Mutating a nanobody against a Paenibacillus carrier domain

The target is a carrier domain-containing protein from Paenibacillus, possibly one domain of a longer chain. Its site is largely helical, with hydrophobic side chains lying among glutamates. The binder is a nanobody of 125 residues, numbered sequentially and not by an antibody scheme.

Target sequence: MNKISTKRKEIFEVLSEYLMLSEGSNEETDFDKDKLDSFDKINLLIILEEYSDNEISIMDLFECKKIGDLCDLCF

Starting nanobody: QVQLQESGGGTVQPGGSLKLSCSAAPELPPDGVFMGWFRQAPGQEREFVAGIRLNRGSTYYADSVKGRFTISRDNAMNAVYLQMNSVKAEDTAVYYCAAISLSLPGGRVDVNHYWGQGTQVTVSS

Here is the predicted structure of the unmutated complex.
């Protein structure tokens, strides 16, 4: 429980930095796919896979609607 | 300074096959490295084609090439290959080898990108 909650917080913090989320953002913040280029999509994939043993596809990324959905891909 | 060297481009008929190669010099440490291919046709933006995590071996493909292209890596973990099968006219482009070195020191994202010079692939009769 504590290890999962710590890992999830780390994932959110890295995503917040990479996506430049506003202060006050949380897991309910919308994931704005339309601003991402092909490099951003690959970078996000690599970031999430550093926290996950599972393969994550580009399509899984684009099914996400909120930042919390991105975090969910790592579990 | 890391340099990526591509080879294998050329002209191929529709339905044919071609194999591209790319290597890094000097070698990139394989941890945290993603190597692969992007392509750009005239008047279009550069798009992702295929890639592989050097250390994990996980492979990734754009939908447009799934089932037709296969990415692999050399046993030395310093070269990647793109096997292009069942090629279509739409595959005509300059193919750029790319490497992404990403690390998360202290939870911060540190990323470097490296690019090859590009190799032309032309699909024509």
């Amino acid at each position: 429980m504590n290890k999962i909650s710590t890992k999830r917080k780390e994932i959110f913090e890295v995503l917040s930095e990479y996506l430049m989320l506003s202060e006050g953002s949380n897991e309910e913040t919308d994931f704005d796919k339309d601003k991402l280029d092909s490099f951003d999509k690959i970078n996000l994939l690599i970031i999430l896979e550093e926290y996950s043993d599972n393969e994550i596809s580009i399509m899984d990324l684009f099914e996400c609607k909120k930042i919390g959905d991105l975090c969910d891909l790592c579990f | 300074q890391v340099q990526l060297q591509e080879s294998g481009g050329g002209t191929v008929q529709p339905g044919g096959s071609l194999k591209l190669s790319c290597s890094a010099a000097p070698e990139l440490p394989p941890d945290g490295v993603f190597m692969g291919w992007f392509r750009q046709a005239p008047g279009q933006e550069r798009e992702f084609v295929a890639g592989i995590r050097l250390n994990r071996g996980s492979t990734y493909y754009a939908d447009s090439v799934k089932g037709r292209f296969t990415i692999s890596r050399d046993n030395a973990m310093n070269a990647v290959y793109l096997q292009m099968n069942s090629v279509k006219a739409e595959d005509t482009a300059v193919y750029y080898c790319a490497a992404i070195s990403l690390s998360l020191p202290g939870g911060r994202v540190d990323v470097n990108h490296y690019w090859g010079q590009g190799t032309q692939v032309t699909v024509s009769s």

The site includes target Phe39, Ile42, Ile46 and Ile47, along with Val14, Glu17, Tyr18, Glu49, Glu50 and Tyr51. The nanobody meets it with its three variable loops (CDR1, CDR2 and CDR3) and part of its framework. All structures and outcomes here come from computer prediction, and nothing has been measured in a laboratory. Each trial mutates the current lead, initially the starting nanobody, and is compared with it.

1. Tyr60Phe, in CDR2, comes out level in the prediction. Removing the hydroxyl ends the hydrogen bond and packing with target Glu49, while the ring still rests on target Leu45. That hydrogen bond appears dispensable, and the current lead stands.

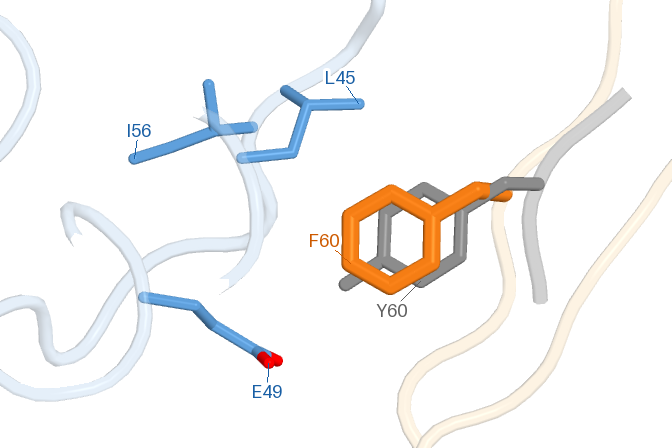
Tyr60Phe is shown with target Leu45, Glu49 and Ile56, the old side chain in gray, the new in orange and the target residues in blue. The close-ups each come from a single predicted structure, whose polar contacts are dashed; a bond that most other predictions lack is treated as absent in the text.

2. Arg56Lys + Gly107Asn + Arg108Ser leaves the prediction about where it was. In CDR2, lysine retains arginine's hydrogen bond to the backbone of target Glu49 but loses the one to Ser52. In CDR3, Asn107 bonds to target Glu13 and packs against Val14, while position 108 still only grazes Glu17. Gains and losses may cancel, and none of these mutations is kept.

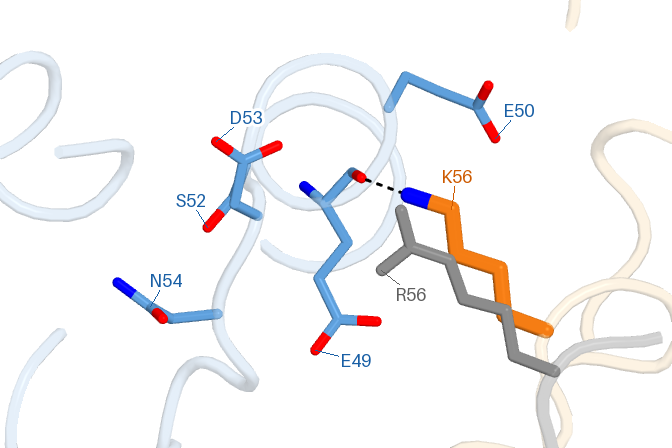
Arg56Lys is shown with target Glu49, Glu50 and Ser52.

3. Arg56Glu also draws level. The backbone hydrogen bonds to target Glu49 and Ser52 disappear, and a negative charge now sits near Glu50. Such a reversal might be expected to hurt, but this edge of the interface seems forgiving. The current lead is unchanged.

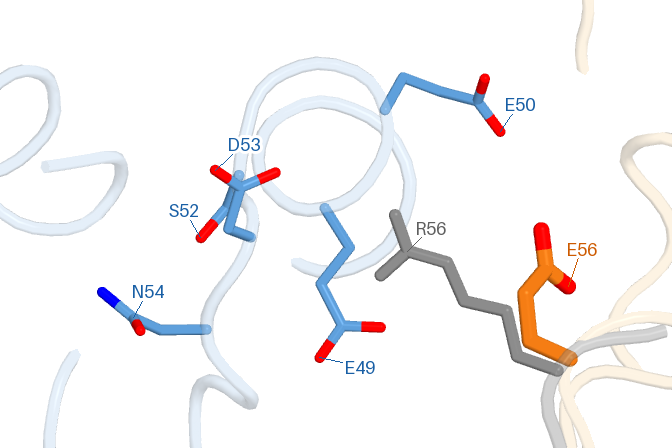
Arg56Glu is shown beside target Glu49, Glu50 and Ser52.

4. Leu104Arg, in CDR3, comes out neither ahead nor behind. Leucine lies against target Glu50 and Tyr51, whereas arginine packs on and bonds to Tyr51 and forms a salt bridge with Glu10. Hydrophobic contacts elsewhere, including binder Ile100 with target Ile42, are lost and may offset the new charge pair. Arginine is not kept.

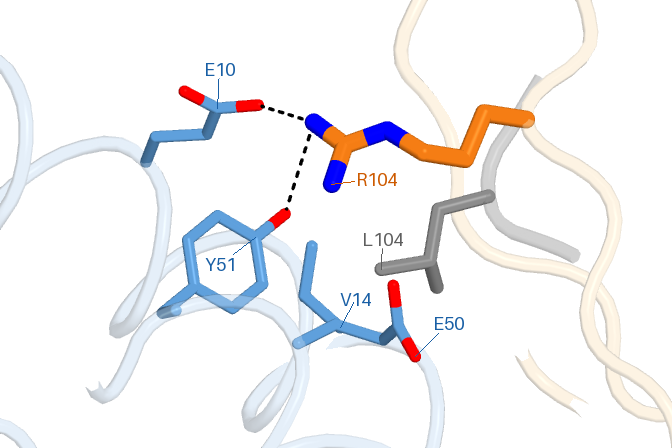
Leu104Arg is shown with target Glu10, Val14, Glu50 and Tyr51.

5. Val109Pro, in CDR3, makes no appreciable difference to the prediction. Valine touches target Tyr18 and Ile47; proline keeps Tyr18 and trades Ile47 for Val14 and Glu17. One compact nonpolar residue apparently substitutes for another here, and valine stays.

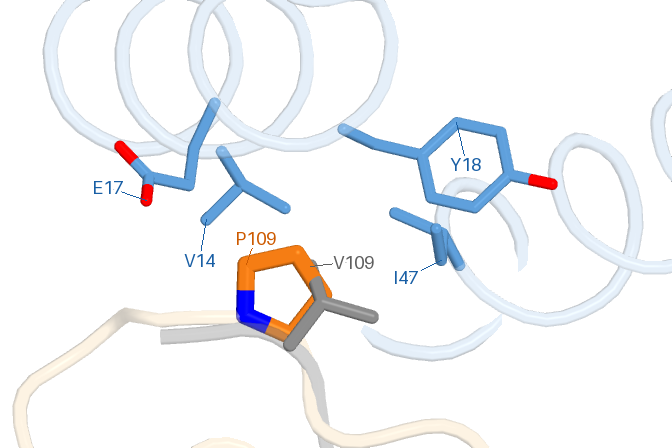
Val109Pro is shown with target Val14, Glu17, Tyr18 and Ile47.

6. Ser58Ile + Arg108Met + Val109Ile comes out behind in the prediction. Beforehand, Ser58 in CDR2 and Arg108 only brush target Glu55 and Glu17 respectively, while Val109 packs on Tyr18 and Ile47. The mutant cannot be placed reliably on the target, so contacts cannot identify the cause. The set is dropped.

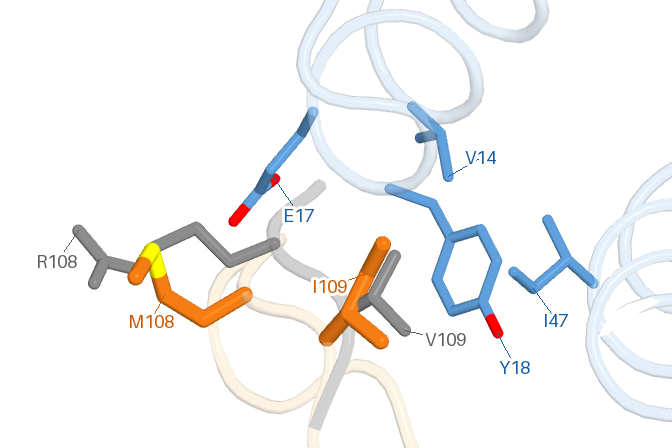
Val109Ile and Arg108Met are shown with target Val14, Glu17, Tyr18 and Ile47.

7. Leu102Ser, in CDR3, falls behind the current lead. Leucine covers target Ile46 and Ile47, and with serine the modelled arrangement becomes uncertain. A small polar side chain probably cannot shield these hydrophobic residues from water. Leucine stays.

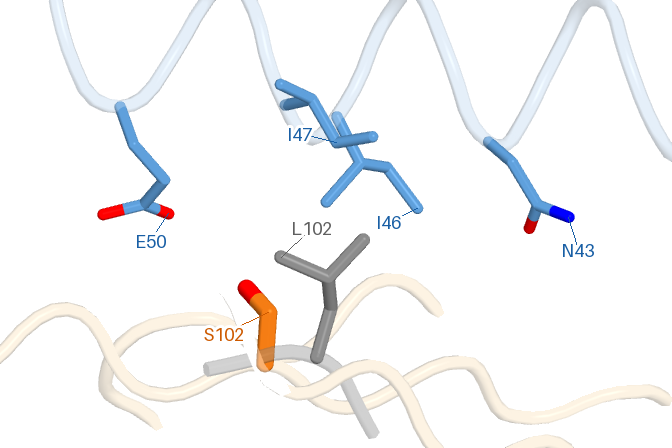
Leu102Ser is shown with target Asn43, Ile46, Ile47 and Glu50.

8. Leu104Ile comes out ahead in the prediction. The side chain keeps its contact with target Glu50 but exchanges Tyr51 for Val14 and Ile47, and binder Tyr60 gains contact with target Ile58. Isoleucine branches closer to the backbone than leucine, which may fit this nonpolar patch better. This design becomes the current lead.

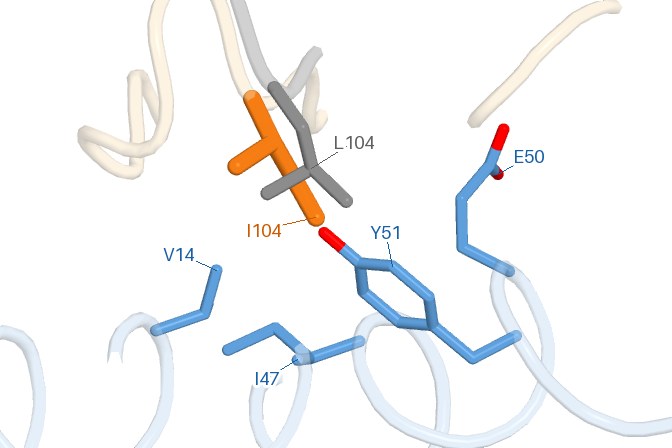
Leu104Ile is shown with target Val14, Ile47, Glu50 and Tyr51.

9. Ile104Asp + Gly107Phe + Arg108Pro comes out behind. Aspartate loses isoleucine's hold on target Val14, Ile47 and Glu50. Phe107 spreads over target Glu13, Val14 and Glu17, which glycine scarcely reached, and Pro108 replaces a salt bridge to Glu17 with packing. Putting a carboxylate beside a greasy patch and a glutamate is a plausible cause, though it is not tested alone. The set is discarded.

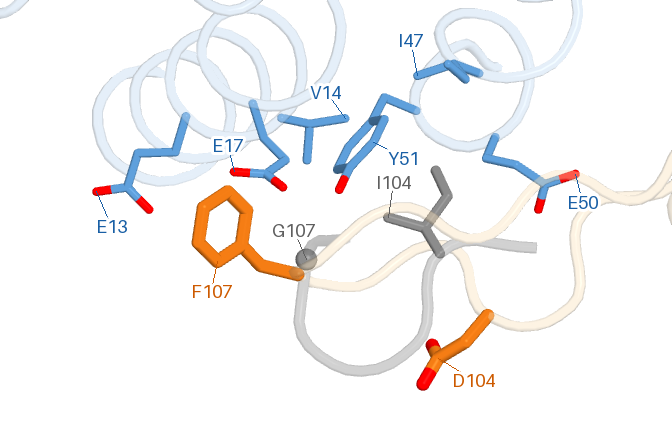
Ile104Asp and Gly107Phe are shown with target Glu13, Val14, Glu17, Ile47 and Glu50.

10. His113Asn, in CDR3, moves ahead in the prediction. Both side chains pack on target Phe39, but with asparagine, binder Ala98 and Ile100 also reach that ring, and framework Arg46 gains a backbone hydrogen bond with target Ser38. Some contacts elsewhere fade, yet the smaller residue may let the nanobody settle around Phe39. Asn113 joins the current lead.

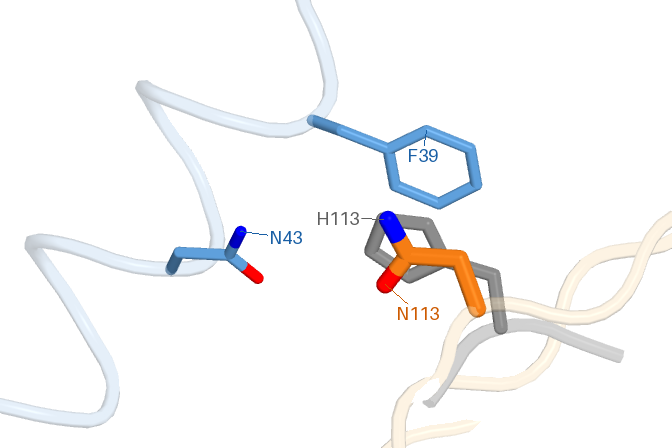
His113Asn is shown with target Phe39 and Asn43.

11. Ile100Leu, in CDR3, comes out far behind. Isoleucine packs on target Phe39, Ile42 and Ile46; leucine trades Phe39 for Asn43, and binder Leu102 loses its own contact with Asn43. Side-chain shape seems to matter greatly in this setting, and the mutation is not kept.

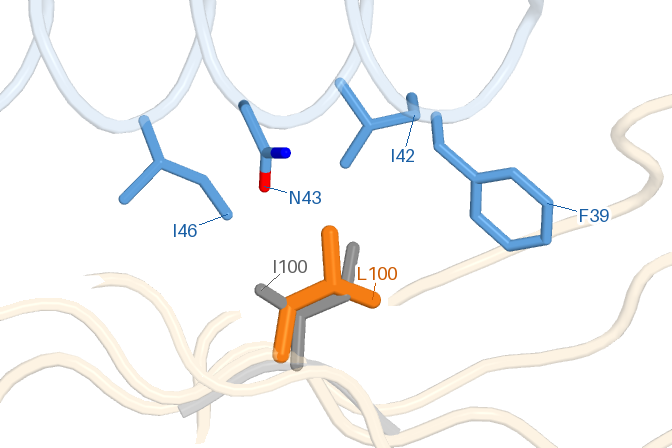
Ile100Leu is shown with target Phe39, Ile42, Asn43 and Ile46.

12. Ile100Leu + Arg108Ser likewise lands far behind in the prediction. Leucine now keeps target Phe39 and Ile46 and gains Asn43, but misses Ile42, while binder Ile104 leaves target Val14 and Ile47. Ser108 forms a hydrogen bond to target Glu17, which arginine only skimmed, without rescuing the design. The current lead stands.

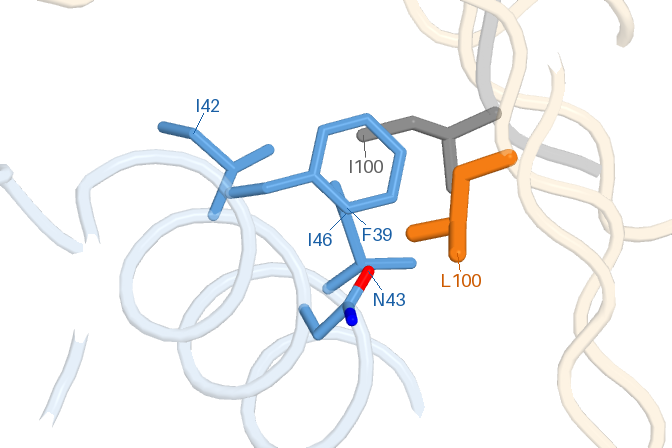
Ile100Leu is shown among target Phe39, Ile42, Asn43 and Ile46.

13. Arg56Glu + Ile100Val comes out level. Glu56 gives up arginine's contacts with target Glu49, again at little apparent cost. Valine preserves isoleucine's packing on target Phe39, Ile42 and Ile46, suggesting that covering this cluster matters more than side-chain size. Neither mutation is adopted.

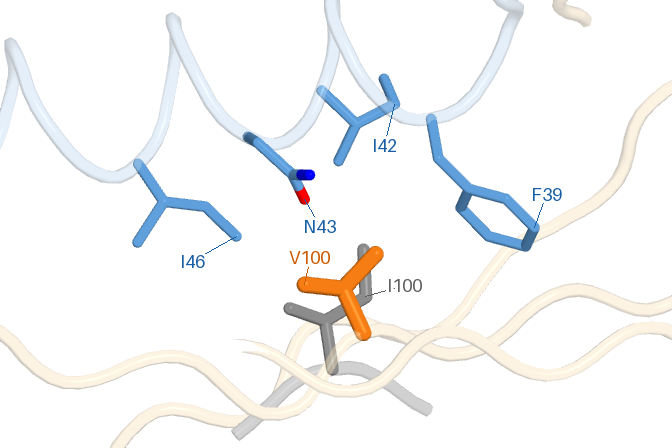
Ile100Val is shown with target Phe39, Ile42, Asn43 and Ile46.

14. Gly32Ile + Arg108Ser comes out ahead in the prediction. Position 32, in CDR1, makes no lasting target contact before or after. Ser108 turns a glancing contact with target Glu17 into a hydrogen bond, and binder Arg53 gains packing and a backbone hydrogen bond with target Ile46. Ile32 could act indirectly through loop shape, but the credit cannot be divided. Both mutations enter the current lead.

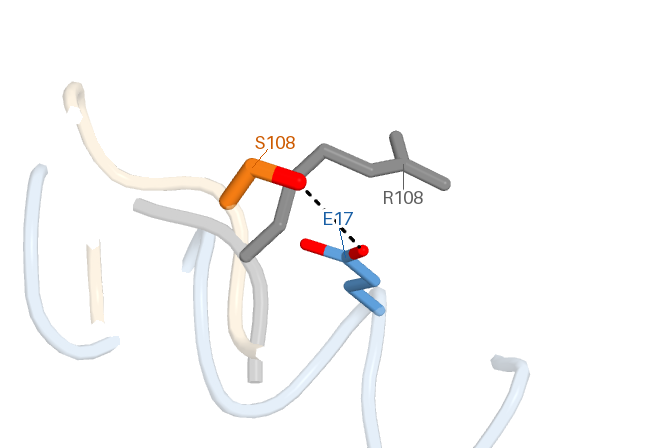
Arg108Ser is shown with target Glu17.

15. Ile100Leu + Gly106Tyr + Val109Pro falls far behind. Leu100 gains target Phe39 and keeps Ile42 but loses Ile46. Unlike glycine, Tyr106 engages the target, at Tyr18, Leu19, Leu36 and Asp40, while Pro109 loses all of valine's contacts with Val14, Glu17, Tyr18 and Ile47. CDR3 appears to have rearranged, so its new contacts come at the expense of established ones. The set is dropped.

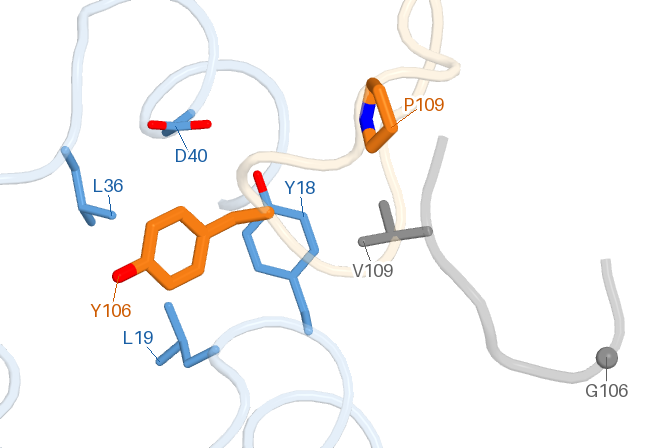
Val109Pro and Gly106Tyr are shown with target Tyr18, Leu19, Leu36 and Asp40, with the old binder overlaid on the new pose.

16. Phe34Tyr + Val109His comes out behind in the prediction. In CDR1, tyrosine retains the packing on target Ile42 and Ile46. His109 keeps target Val14 and Ile47 and bonds to Tyr51, but loses Tyr18 and the backbone hydrogen bond with Glu17. Either the bulkier histidine or the added hydroxyl near hydrophobic residues could be responsible, and neither is kept.

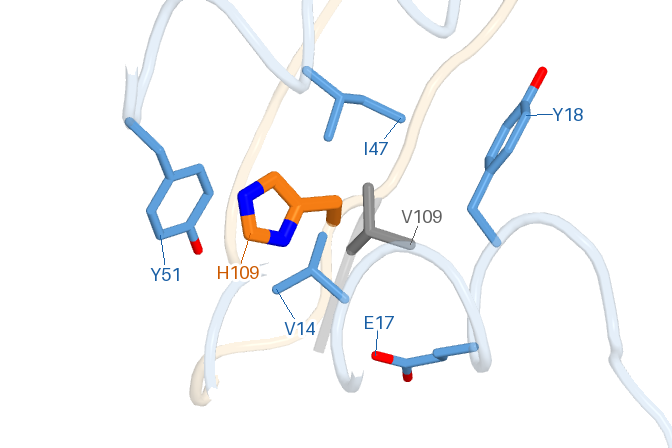
Val109His is shown with target Val14, Glu17, Tyr18, Ile47 and Tyr51.

17. Asn55Asp + Ile100Leu + Pro105Gly comes out ahead. Where isoleucine touches target Ile42 and Ile46, Leu100 now spans Phe39, Ile42, Asn43 and Ile46. Positions 55 and 105 previously had no stable contact; Asp55, in CDR2, now lies near the like charge of target Glu50, and Gly105 grazes Glu10. Binder Gly106 gains a backbone hydrogen bond with Glu10, and Ile104 regains target Val14. Replacing rigid proline with glycine may free CDR3 to seat leucine, which missed part of the hydrophobic cluster in each earlier trial, although no variant isolates this effect. All three mutations are kept.

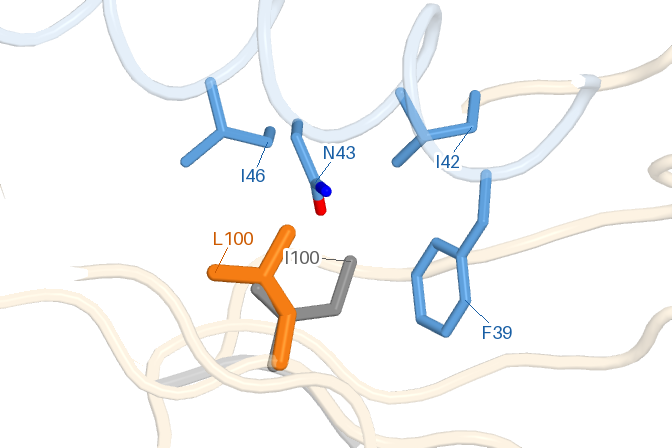
Ile100Leu is shown against target Phe39, Ile42, Asn43 and Ile46.

The best design overall is that of trial 17, carrying Gly32Ile + Asn55Asp + Ile100Leu + Leu104Ile + Pro105Gly + Arg108Ser + His113Asn. It comes out far ahead of the starting nanobody in the prediction, with a confidently modelled interface.

Final nanobody: QVQLQESGGGTVQPGGSLKLSCSAAPELPPDIVFMGWFRQAPGQEREFVAGIRLDRGSTYYADSVKGRFTISRDNAMNAVYLQMNSVKAEDTAVYYCAALSLSIGGGSVDVNNYWGQGTQVTVSS

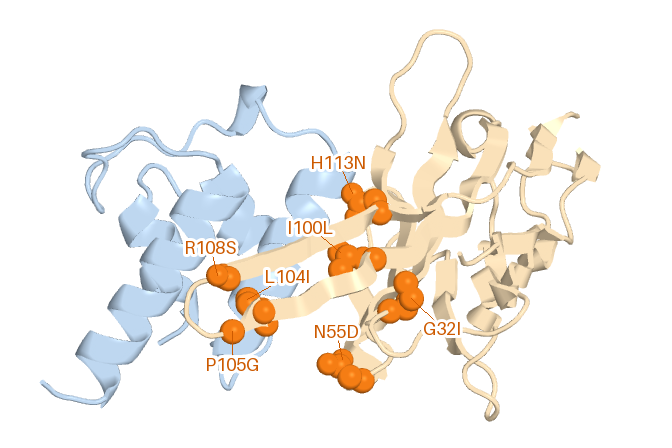
The final complex has the target in pale blue, the binder in pale orange and the side chains that differ from the start as orange spheres.

The predictions favor a binder that covers target Phe39, Ile42 and Ile46 with closely fitting nonpolar side chains. Binder Phe34, Phe38, Phe48, Trp115 and an aliphatic residue at 100 provide this cover, and asparagine is preferred to histidine at 113. Leucine at 100 is favored only alongside Asp55 and Gly105. Toward target Val14, Tyr18, Ile47 and Tyr51, the predictions favor isoleucine at binder position 104 and a compact residue such as valine at 109, with leucine retained at nearby 102.

At the acidic rim, binder Arg53 pairs with target Glu49 and Glu50, though it is never varied. Changes at binder positions 56 and 60, and an added salt bridge from 104, bring no predicted gain. The things to avoid are serine at 102, leucine at 100 without its accompanying mutations and, less certainly, aspartate at 104 or bulky residues at 106 and 109 that disturb the packing of CDR3.